Biochemist: This site on a Serratia tail assembly chaperone mixes nonpolar and aromatic side chains with charges of both signs. How does a binder cover the greasy parts without stranding polar groups away from water? Our starting point is a helical minibinder of 75 residues.

The target sequence is: MNQYGPFKLYTPLPGTPAGEMANRIKAQFICTPDKQDWYELQKSFARNTLKVVYAENGVITQASDDASTLWPVDASVAEIPTEQIPKGFALPLAGADWQYNGQRVVPRVYTPEEQRAMAERRKQALMAEAESVLAPLERAVRLGMATNGEKSRLNAWEIYSVKLSRVDTNNAEWPTKPE

The starting binder is: GATREALARVFRRLIPRWKELSEEEMASLLVEEAGVRSERAAEYVALMVRFLEEYGEKALERQLPVIIDAVADDD

The two are predicted to dock like this:
């Protein structure tokens, strides 16, 4: 498994093409700690491999089969053989759901604090949705305009909203959303 | 002088056609359409072509915002 980095901005050697570009038109260049330039290094990558850019904590922030589209500043790169690409991984990278553990691309493992923060955001979003569903149904009942279906839906969403409010974000178990 | 908008238009036209155009043709477009001084245009084109030969179109496109700012400020 080929992996390189972290890459940092650097000033290429004067008299090289990179050095002239950096000096004259301010093109930016990055290299590894042992001075392997990113544009030169990517020439060694295989065409059919997946390239992933990962942060110090392993989270993958960029991915492509074409390294020339990547800019791994303050990050590292791993070249992943096609047979090692996990099921469910797809390009283009849609979010931060994957990490590189030093050997393989794996689903991201969130810290307990990250898990709690994610659960809190989800709980707040679901509670807001429930309020938006409940408000018109409550109005229809209060005004004597609710159908029997609307009364049943109100009851289901009220139960859901109560269960949702009681979700423990340290150990979240999500109630099933009504229709 | 050259504006960032004009440079962006010209560079984005030149990059996909760099193998089809001579350096003189590319420099003329920078002068005529972006207002770059002629002696500077030749230098920028030579550097751009070397970059393209070495690293390719996508690498140069990644650098375009920085390059455009530098060319606009230099001119």

Structural biologist: The binder lays helices 3 and 4 across the site. All structures and binding effects here are computed predictions, not experimental results. Each mutant is built on, and compared with, the best design so far, which I call the template.

Biochemist: What happens with proline in place of Arg50 and glutamate in place of Asp74?

Structural biologist: Predicted binding is about the same, so the template stays. In helix 3, proline keeps arginine's contact with target Pro17 but loses the salt bridge to target Glu20. Position 74 has no stable contact either way. Binder Phe51 and Ile67 gain packing while Gln63 and Val66 lose some, so the changes may offset one another.

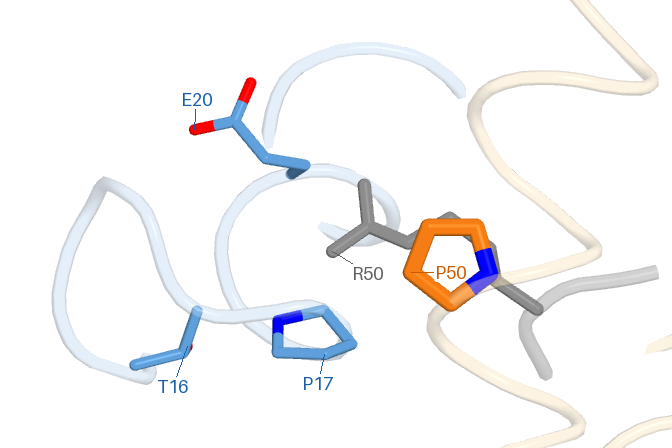
Proline in place of Arg50, with the old side chain gray, the new one orange, and target Thr16, Pro17 and Glu20 blue. The close-ups each come from a single predicted structure, whose polar contacts are dashed; only those that persist from model to model count as bonds in the text.

Biochemist: And glutamine in place of Tyr55, with histidine in place of Lys58?

Structural biologist: That mutant is expected to reduce affinity greatly. Tyr55, in helix 3, rests against target Phe29 and Tyr39, whereas glutamine reaches only Tyr39. In helix 4, histidine trades lysine's salt bridge with target Asp66 for contact with Ser68 and Thr69. Binder Glu54 also loses its bridge to target Lys43. Lost aromatic packing and lost charge pairing could both contribute.

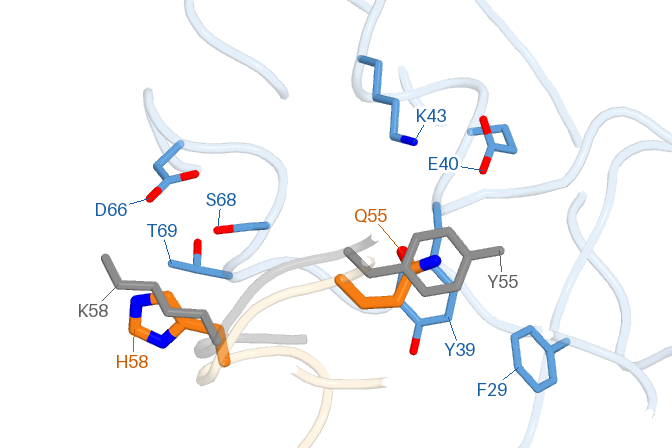
Glutamine in place of Tyr55 and histidine in place of Lys58, with target Phe29, Tyr39, Asp66, Ser68 and Thr69.

Biochemist: What about phenylalanine in place of Tyr55, on its own?

Structural biologist: Predicted binding is weaker. The ring still meets target Tyr39 but no longer Phe29. Only the hydroxyl is missing, so I infer that it helps position the ring against both.

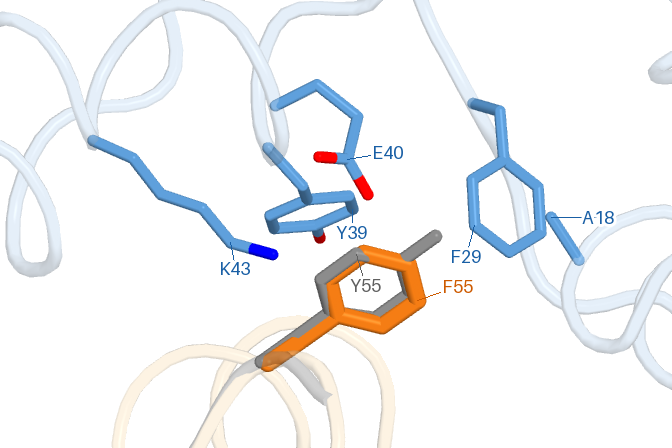
Phenylalanine in place of Tyr55, with target Ala18, Phe29 and Tyr39.

Biochemist: Suppose we have histidine in place of Leu47, leucine in place of Tyr55 and arginine in place of Lys58.

Structural biologist: The calculation strongly disfavors that. In the template, Leu47 of helix 3 lies against target Met21, Arg24 and Ile25, Tyr55 meets the aromatic pair, and Lys58 pairs with target Asp66. The mutant cannot be placed reliably on the target, so its contacts are unknown and no single substitution takes the blame.

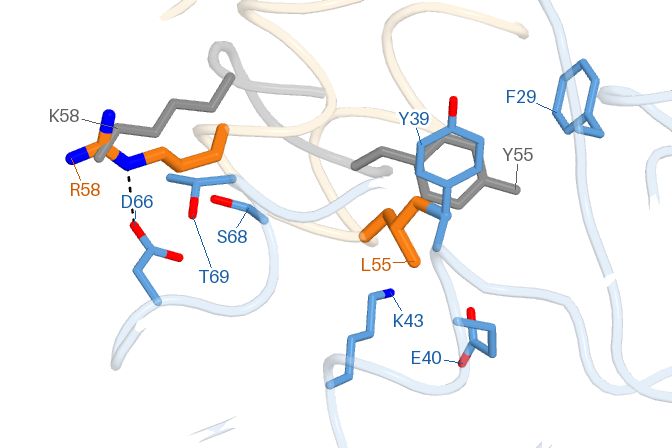
Leucine in place of Tyr55 and arginine in place of Lys58, with target Phe29, Tyr39 and Asp66.

Biochemist: How about lysine in place of Arg50, methionine in place of Arg62 and glutamine in place of Ile67?

Structural biologist: The predicted effect is negative. Lysine gives up target Pro17 and Glu20 and only grazes Met21. In helix 4, methionine keeps the contact with target Trp71 and adds Thr69, while glutamine exchanges packing against target Ile25 for a hydrogen bond to its backbone. That bond may not repay the lost nonpolar contact, though the three effects cannot be separated.

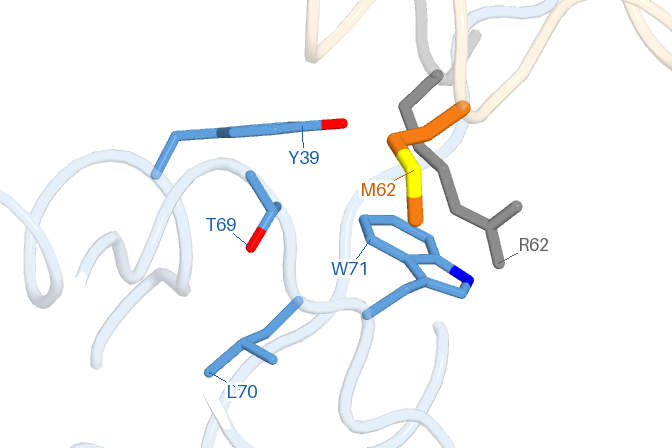
Methionine in place of Arg62, with target Tyr39, Thr69 and Trp71.

Biochemist: What comes of serine in place of Ala6 and leucine in place of Ala70?

Structural biologist: The pair is expected to enhance affinity, and both enter the template. Position 6, in helix 1, makes no lasting target contact. Leucine, in helix 4, meets target Ile25 and Lys26 as alanine does, perhaps covering them more fully. Binder Tyr55 gains a hydrogen bond to the backbone of target Ala18, while Tyr44 and Phe51 of the binder lose some packing. Neither substitution can be credited alone.

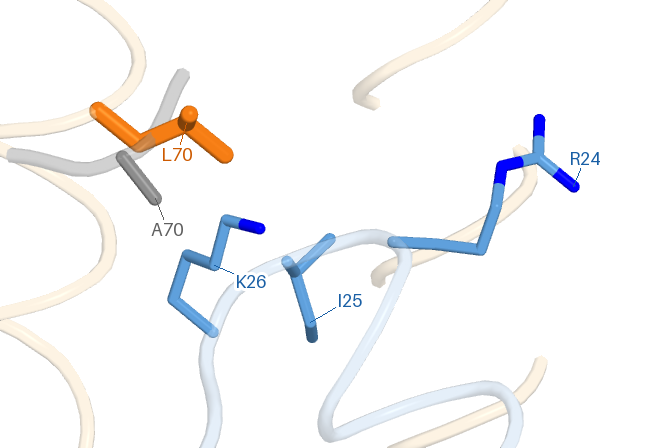
Leucine in place of Ala70, with target Arg24, Ile25 and Lys26.

Biochemist: And asparagine in place of Ala59?

Structural biologist: Predicted binding is stronger, and this becomes the template. Alanine, in helix 4, touches only target Tyr39. Asparagine keeps that contact, reaches target Ser68 and hydrogen-bonds to Gln42. Its short amide seems well matched to these polar neighbours. Meanwhile, binder Phe51 regains target Tyr39, and binder Tyr55 swaps its bond to target Ala18 for packing against Met21.

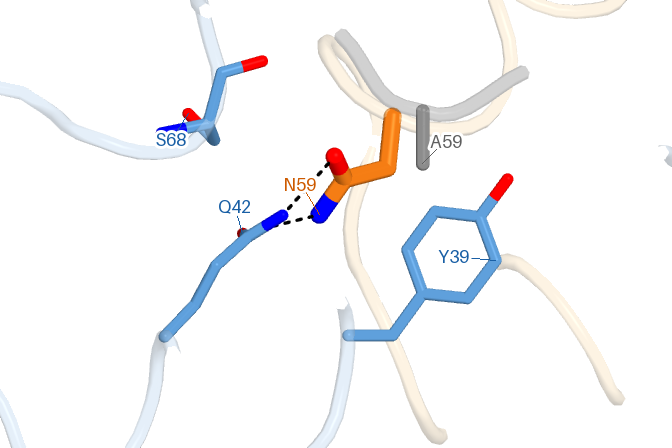
Asparagine in place of Ala59, with target Tyr39, Gln42 and Ser68.

Biochemist: What about lysine in place of Glu54, with isoleucine in place of Val66?

Structural biologist: The predicted effect is neutral, so neither is kept. In helix 3, Glu54 pairs with target Lys43 but sits near the like charge of target Glu40. Lysine removes both interactions, which may cancel, and makes a backbone hydrogen bond with Lys43. Isoleucine, in helix 4, contacts target Lys26 and Gln28 just as valine does.

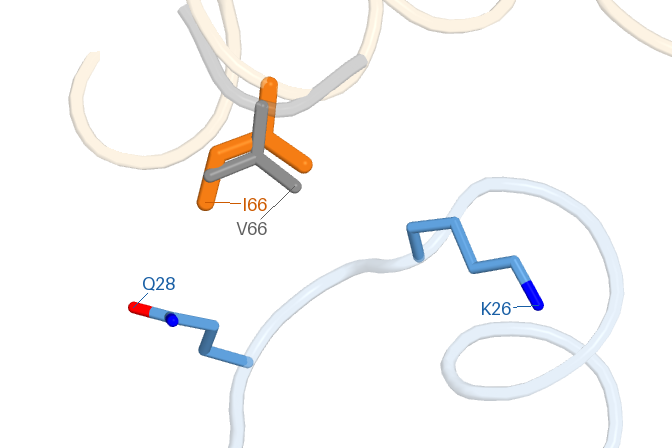
Isoleucine in place of Val66, with target Lys26 and Gln28.

Biochemist: How does lysine in place of Phe51 fare?

Structural biologist: Predicted binding is far weaker. From helix 3, the phenyl ring nestles among target Met21, Ala27 and Tyr39. With lysine, no dependable bound arrangement emerges. The likely reason is that a flexible, charged chain is costly to bury in this largely nonpolar patch.

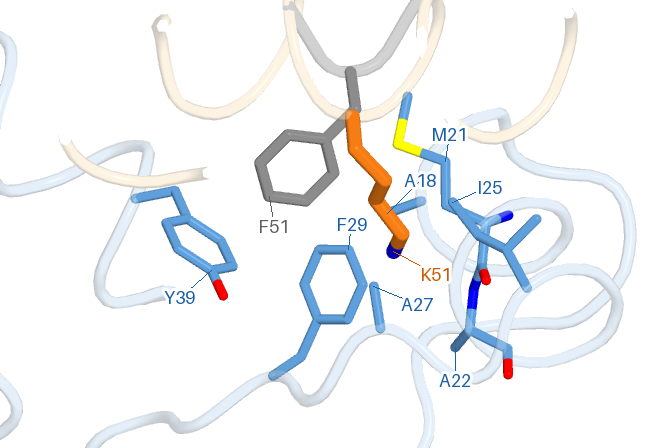
Lysine in place of Phe51, laid onto the earlier design's pose, with target Met21, Ala27, Phe29 and Tyr39.

Biochemist: And alanine in place of Leu47, with lysine in place of Arg62?

Structural biologist: This mutant is disfavored by the calculation. Alanine still touches target Arg24 and Ile25, though it has less surface to offer. Lysine leaves target Trp71 for Thr69, hydrogen-bonding to its backbone. Arginine's flat guanidinium group generally suits an indole ring, so either substitution could be responsible.

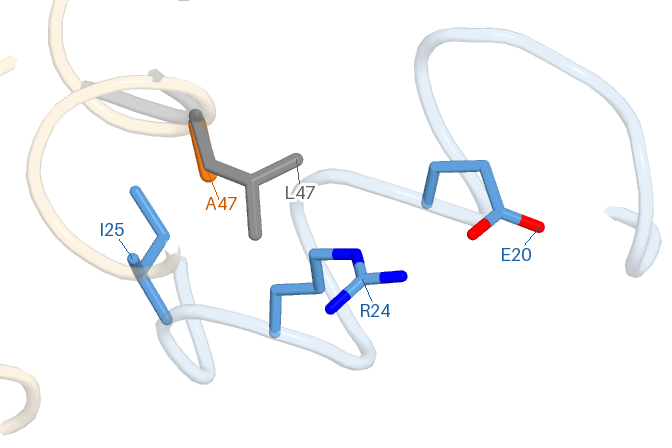
Alanine in place of Leu47, with target Glu20, Arg24 and Ile25.

Biochemist: What happens with histidine in place of Arg40, aspartate in place of Glu54 and alanine in place of Leu70?

Structural biologist: The predicted effect is positive, and all three pass into the template. Binder Arg40, in helix 3, sits near the like charge of target Arg24, whereas histidine makes no persistent contact. Aspartate is clear of target Glu40 and has a backbone hydrogen bond with target Lys43 instead of the salt bridge. Position 70, alanine again, keeps target Lys26 but releases Ile25, which binder Tyr44 now touches. Less repulsion plausibly explains the gain, but no substitution is isolated.

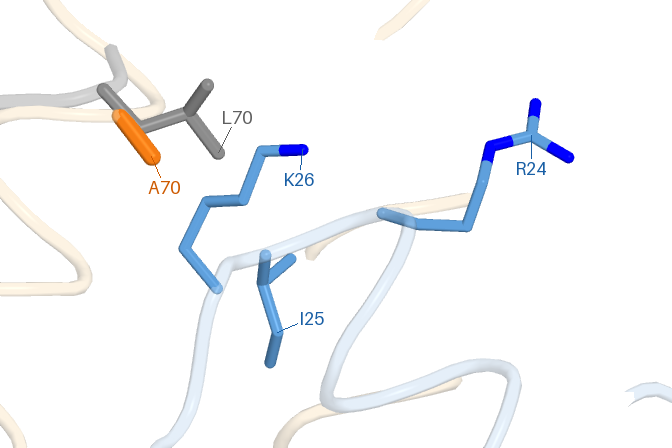
Alanine in place of Leu70, with target Arg24, Ile25 and Lys26.

Biochemist: Consider leucine in place of Tyr55, serine in place of Lys58 and histidine in place of Asn59.

Structural biologist: Together they are expected to reduce affinity sharply. In the template, Tyr55 covers target Met21, Phe29 and Tyr39, binder Lys58 lies along target Ser68 and Thr69, and binder Asn59 bonds to target Gln42. The mutant's placement is too uncertain to say which of these contacts survive.

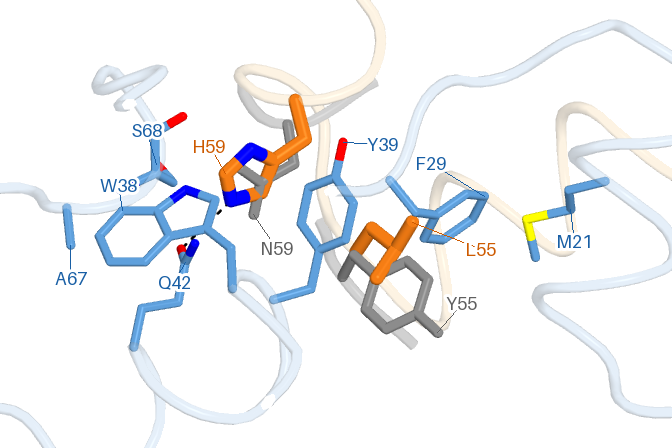
Histidine in place of Asn59 and leucine in place of Tyr55, with target Met21, Phe29, Tyr39, Gln42 and Ser68.

Biochemist: What about proline in place of Gln63?

Structural biologist: Predicted binding is weaker. Gln63, in helix 4, hydrogen-bonds to both target Tyr39 and the backbone of Gln28. Proline makes neither bond, only brushes Tyr39, and may also strain the helix. A new salt bridge from binder Asp74 to target Arg24 apparently does not compensate.

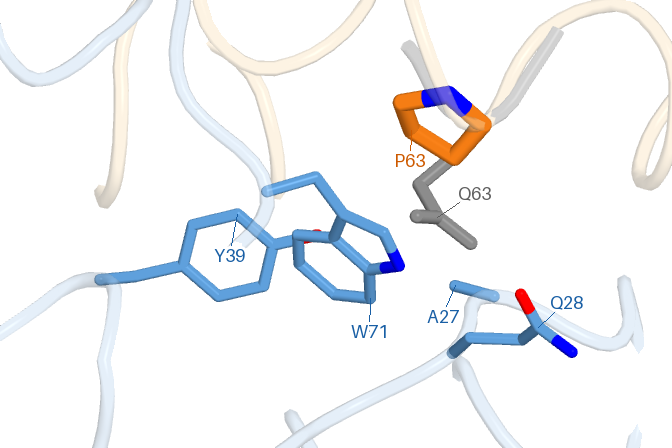
Proline in place of Gln63, with target Ala27, Gln28, Tyr39 and Trp71.

Biochemist: And histidine in place of Gln63?

Structural biologist: The predicted effect is strongly negative. Histidine keeps a hydrogen bond to target Tyr39 and touches Trp71, but loses Gln28. Both replacements lack the bond to that backbone, which suggests it matters. The contacts do not explain why histidine fares worse than proline.

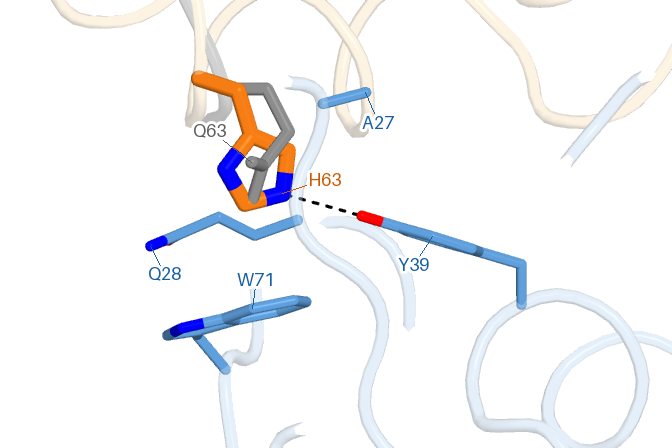
Histidine in place of Gln63, with target Ala27, Gln28, Tyr39 and Trp71.

Biochemist: How does tryptophan in place of Leu47 do?

Structural biologist: Expected affinity is essentially unchanged, and leucine stays. Both side chains lie against target Glu20, Arg24 and Ile25. Binder Met48 picks up target Ile25, while binder Val66 loses target Lys26. There seems to be room for bulk here, but little reward.

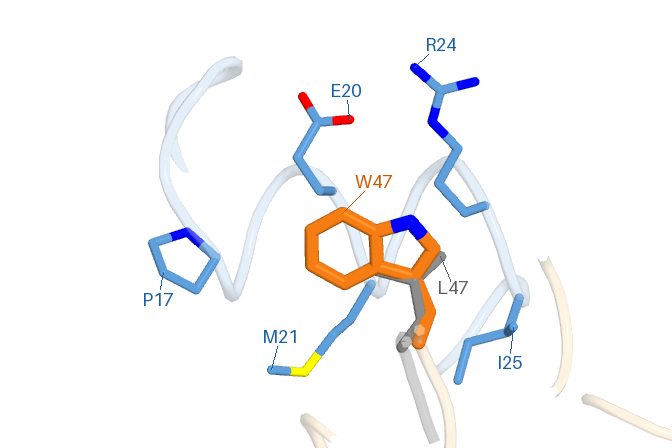
Tryptophan in place of Leu47, with target Glu20, Met21, Arg24 and Ile25.

Biochemist: What of methionine in place of Leu47, methionine in place of Tyr55 and glutamate in place of Val66?

Structural biologist: The calculation disfavors them heavily. Met47 keeps leucine's partners, but Met55 holds only target Tyr39, losing Met21 and Phe29. Glutamate retains target Gln28 and loses Lys26, forming no salt bridge despite the opposite charge. Binder Asp54 also loses its bond with target Lys43. Position 55 is a plausible contributor, given the phenylalanine mutant, though it is not isolated here.

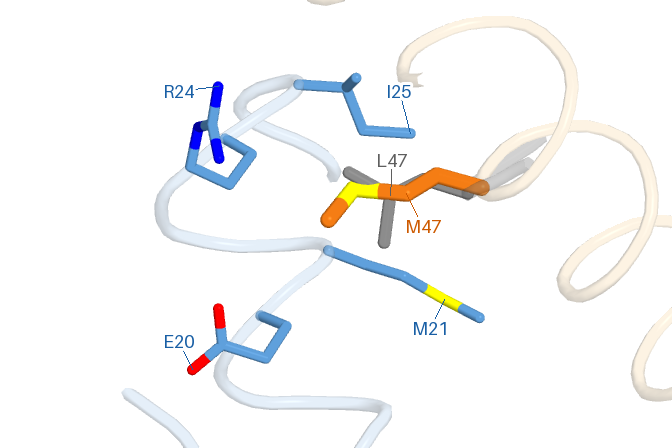
Methionine in place of Leu47, with target Glu20, Met21, Arg24 and Ile25.

Biochemist: And alanine in place of Glu43, with methionine in place of Ala70?

Structural biologist: The calculation shows no clear preference, so the template stands. In helix 3, alanine gives up the salt bridge to target Arg24 and hardly reaches it. Methionine adds target Ile25 to the Lys26 contact, but binder Tyr44 lets go of Ile25. Gains and losses may balance.

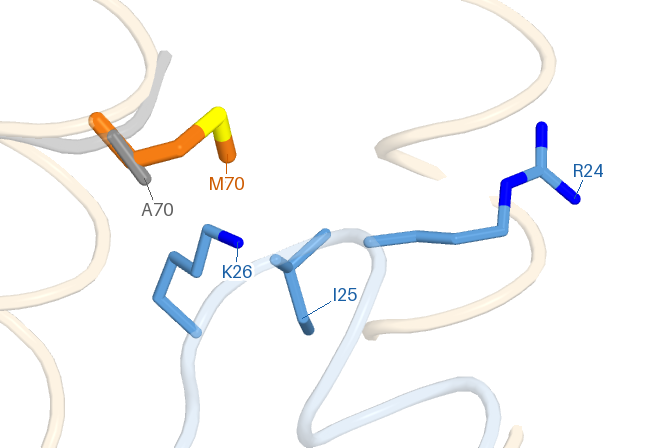
Methionine in place of Ala70, with target Arg24, Ile25 and Lys26.

Biochemist: Which design comes out best overall?

Structural biologist: The one with serine in place of Ala6, histidine in place of Arg40, aspartate in place of Glu54 and asparagine in place of Ala59. Its predicted binding is far stronger than the starting binder's, and its interface is modelled with confidence.

Its sequence is: GATRESLARVFRRLIPRWKELSEEEMASLLVEEAGVRSEHAAEYVALMVRFLEDYGEKNLERQLPVIIDAVADDD

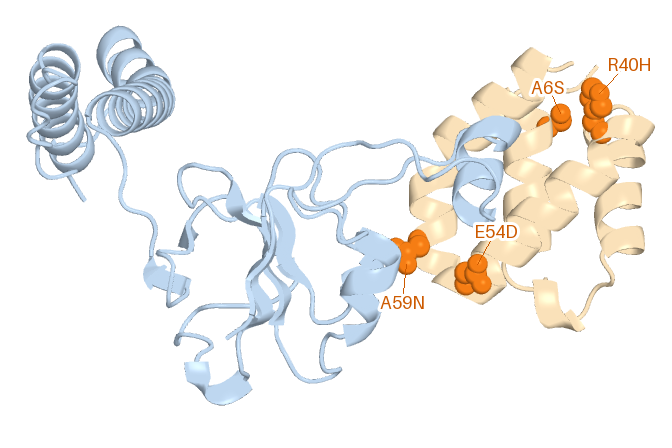
The whole final complex, with the target pale blue, the binder pale orange and the side chains that differ from the start as orange spheres.

Biochemist: So what does this target want from a binder?

Structural biologist: The predictions favor an aromatic centre on helix 3, with binder Phe51 and Tyr55 covering target Met21, Ala27, Phe29 and Tyr39. Beside it they favor two amides on helix 4: Asn59 bonding to target Gln42, and Gln63 linking target Tyr39 with the Gln28 backbone. Single substitutions support all four choices.

Binder position 47 accepts leucine or tryptophan against target Arg24 and Ile25. More tentatively, combined substitutions favor keeping binder Arg62 against target Trp71 and binder Ile67 against target Ile25, and avoiding like charges near target Arg24 and Glu40. Binder positions 50 and 70 appear more tolerant. What the predictions most clearly disfavor is lysine at 51, proline or histidine at 63, and giving up Tyr55, even for phenylalanine.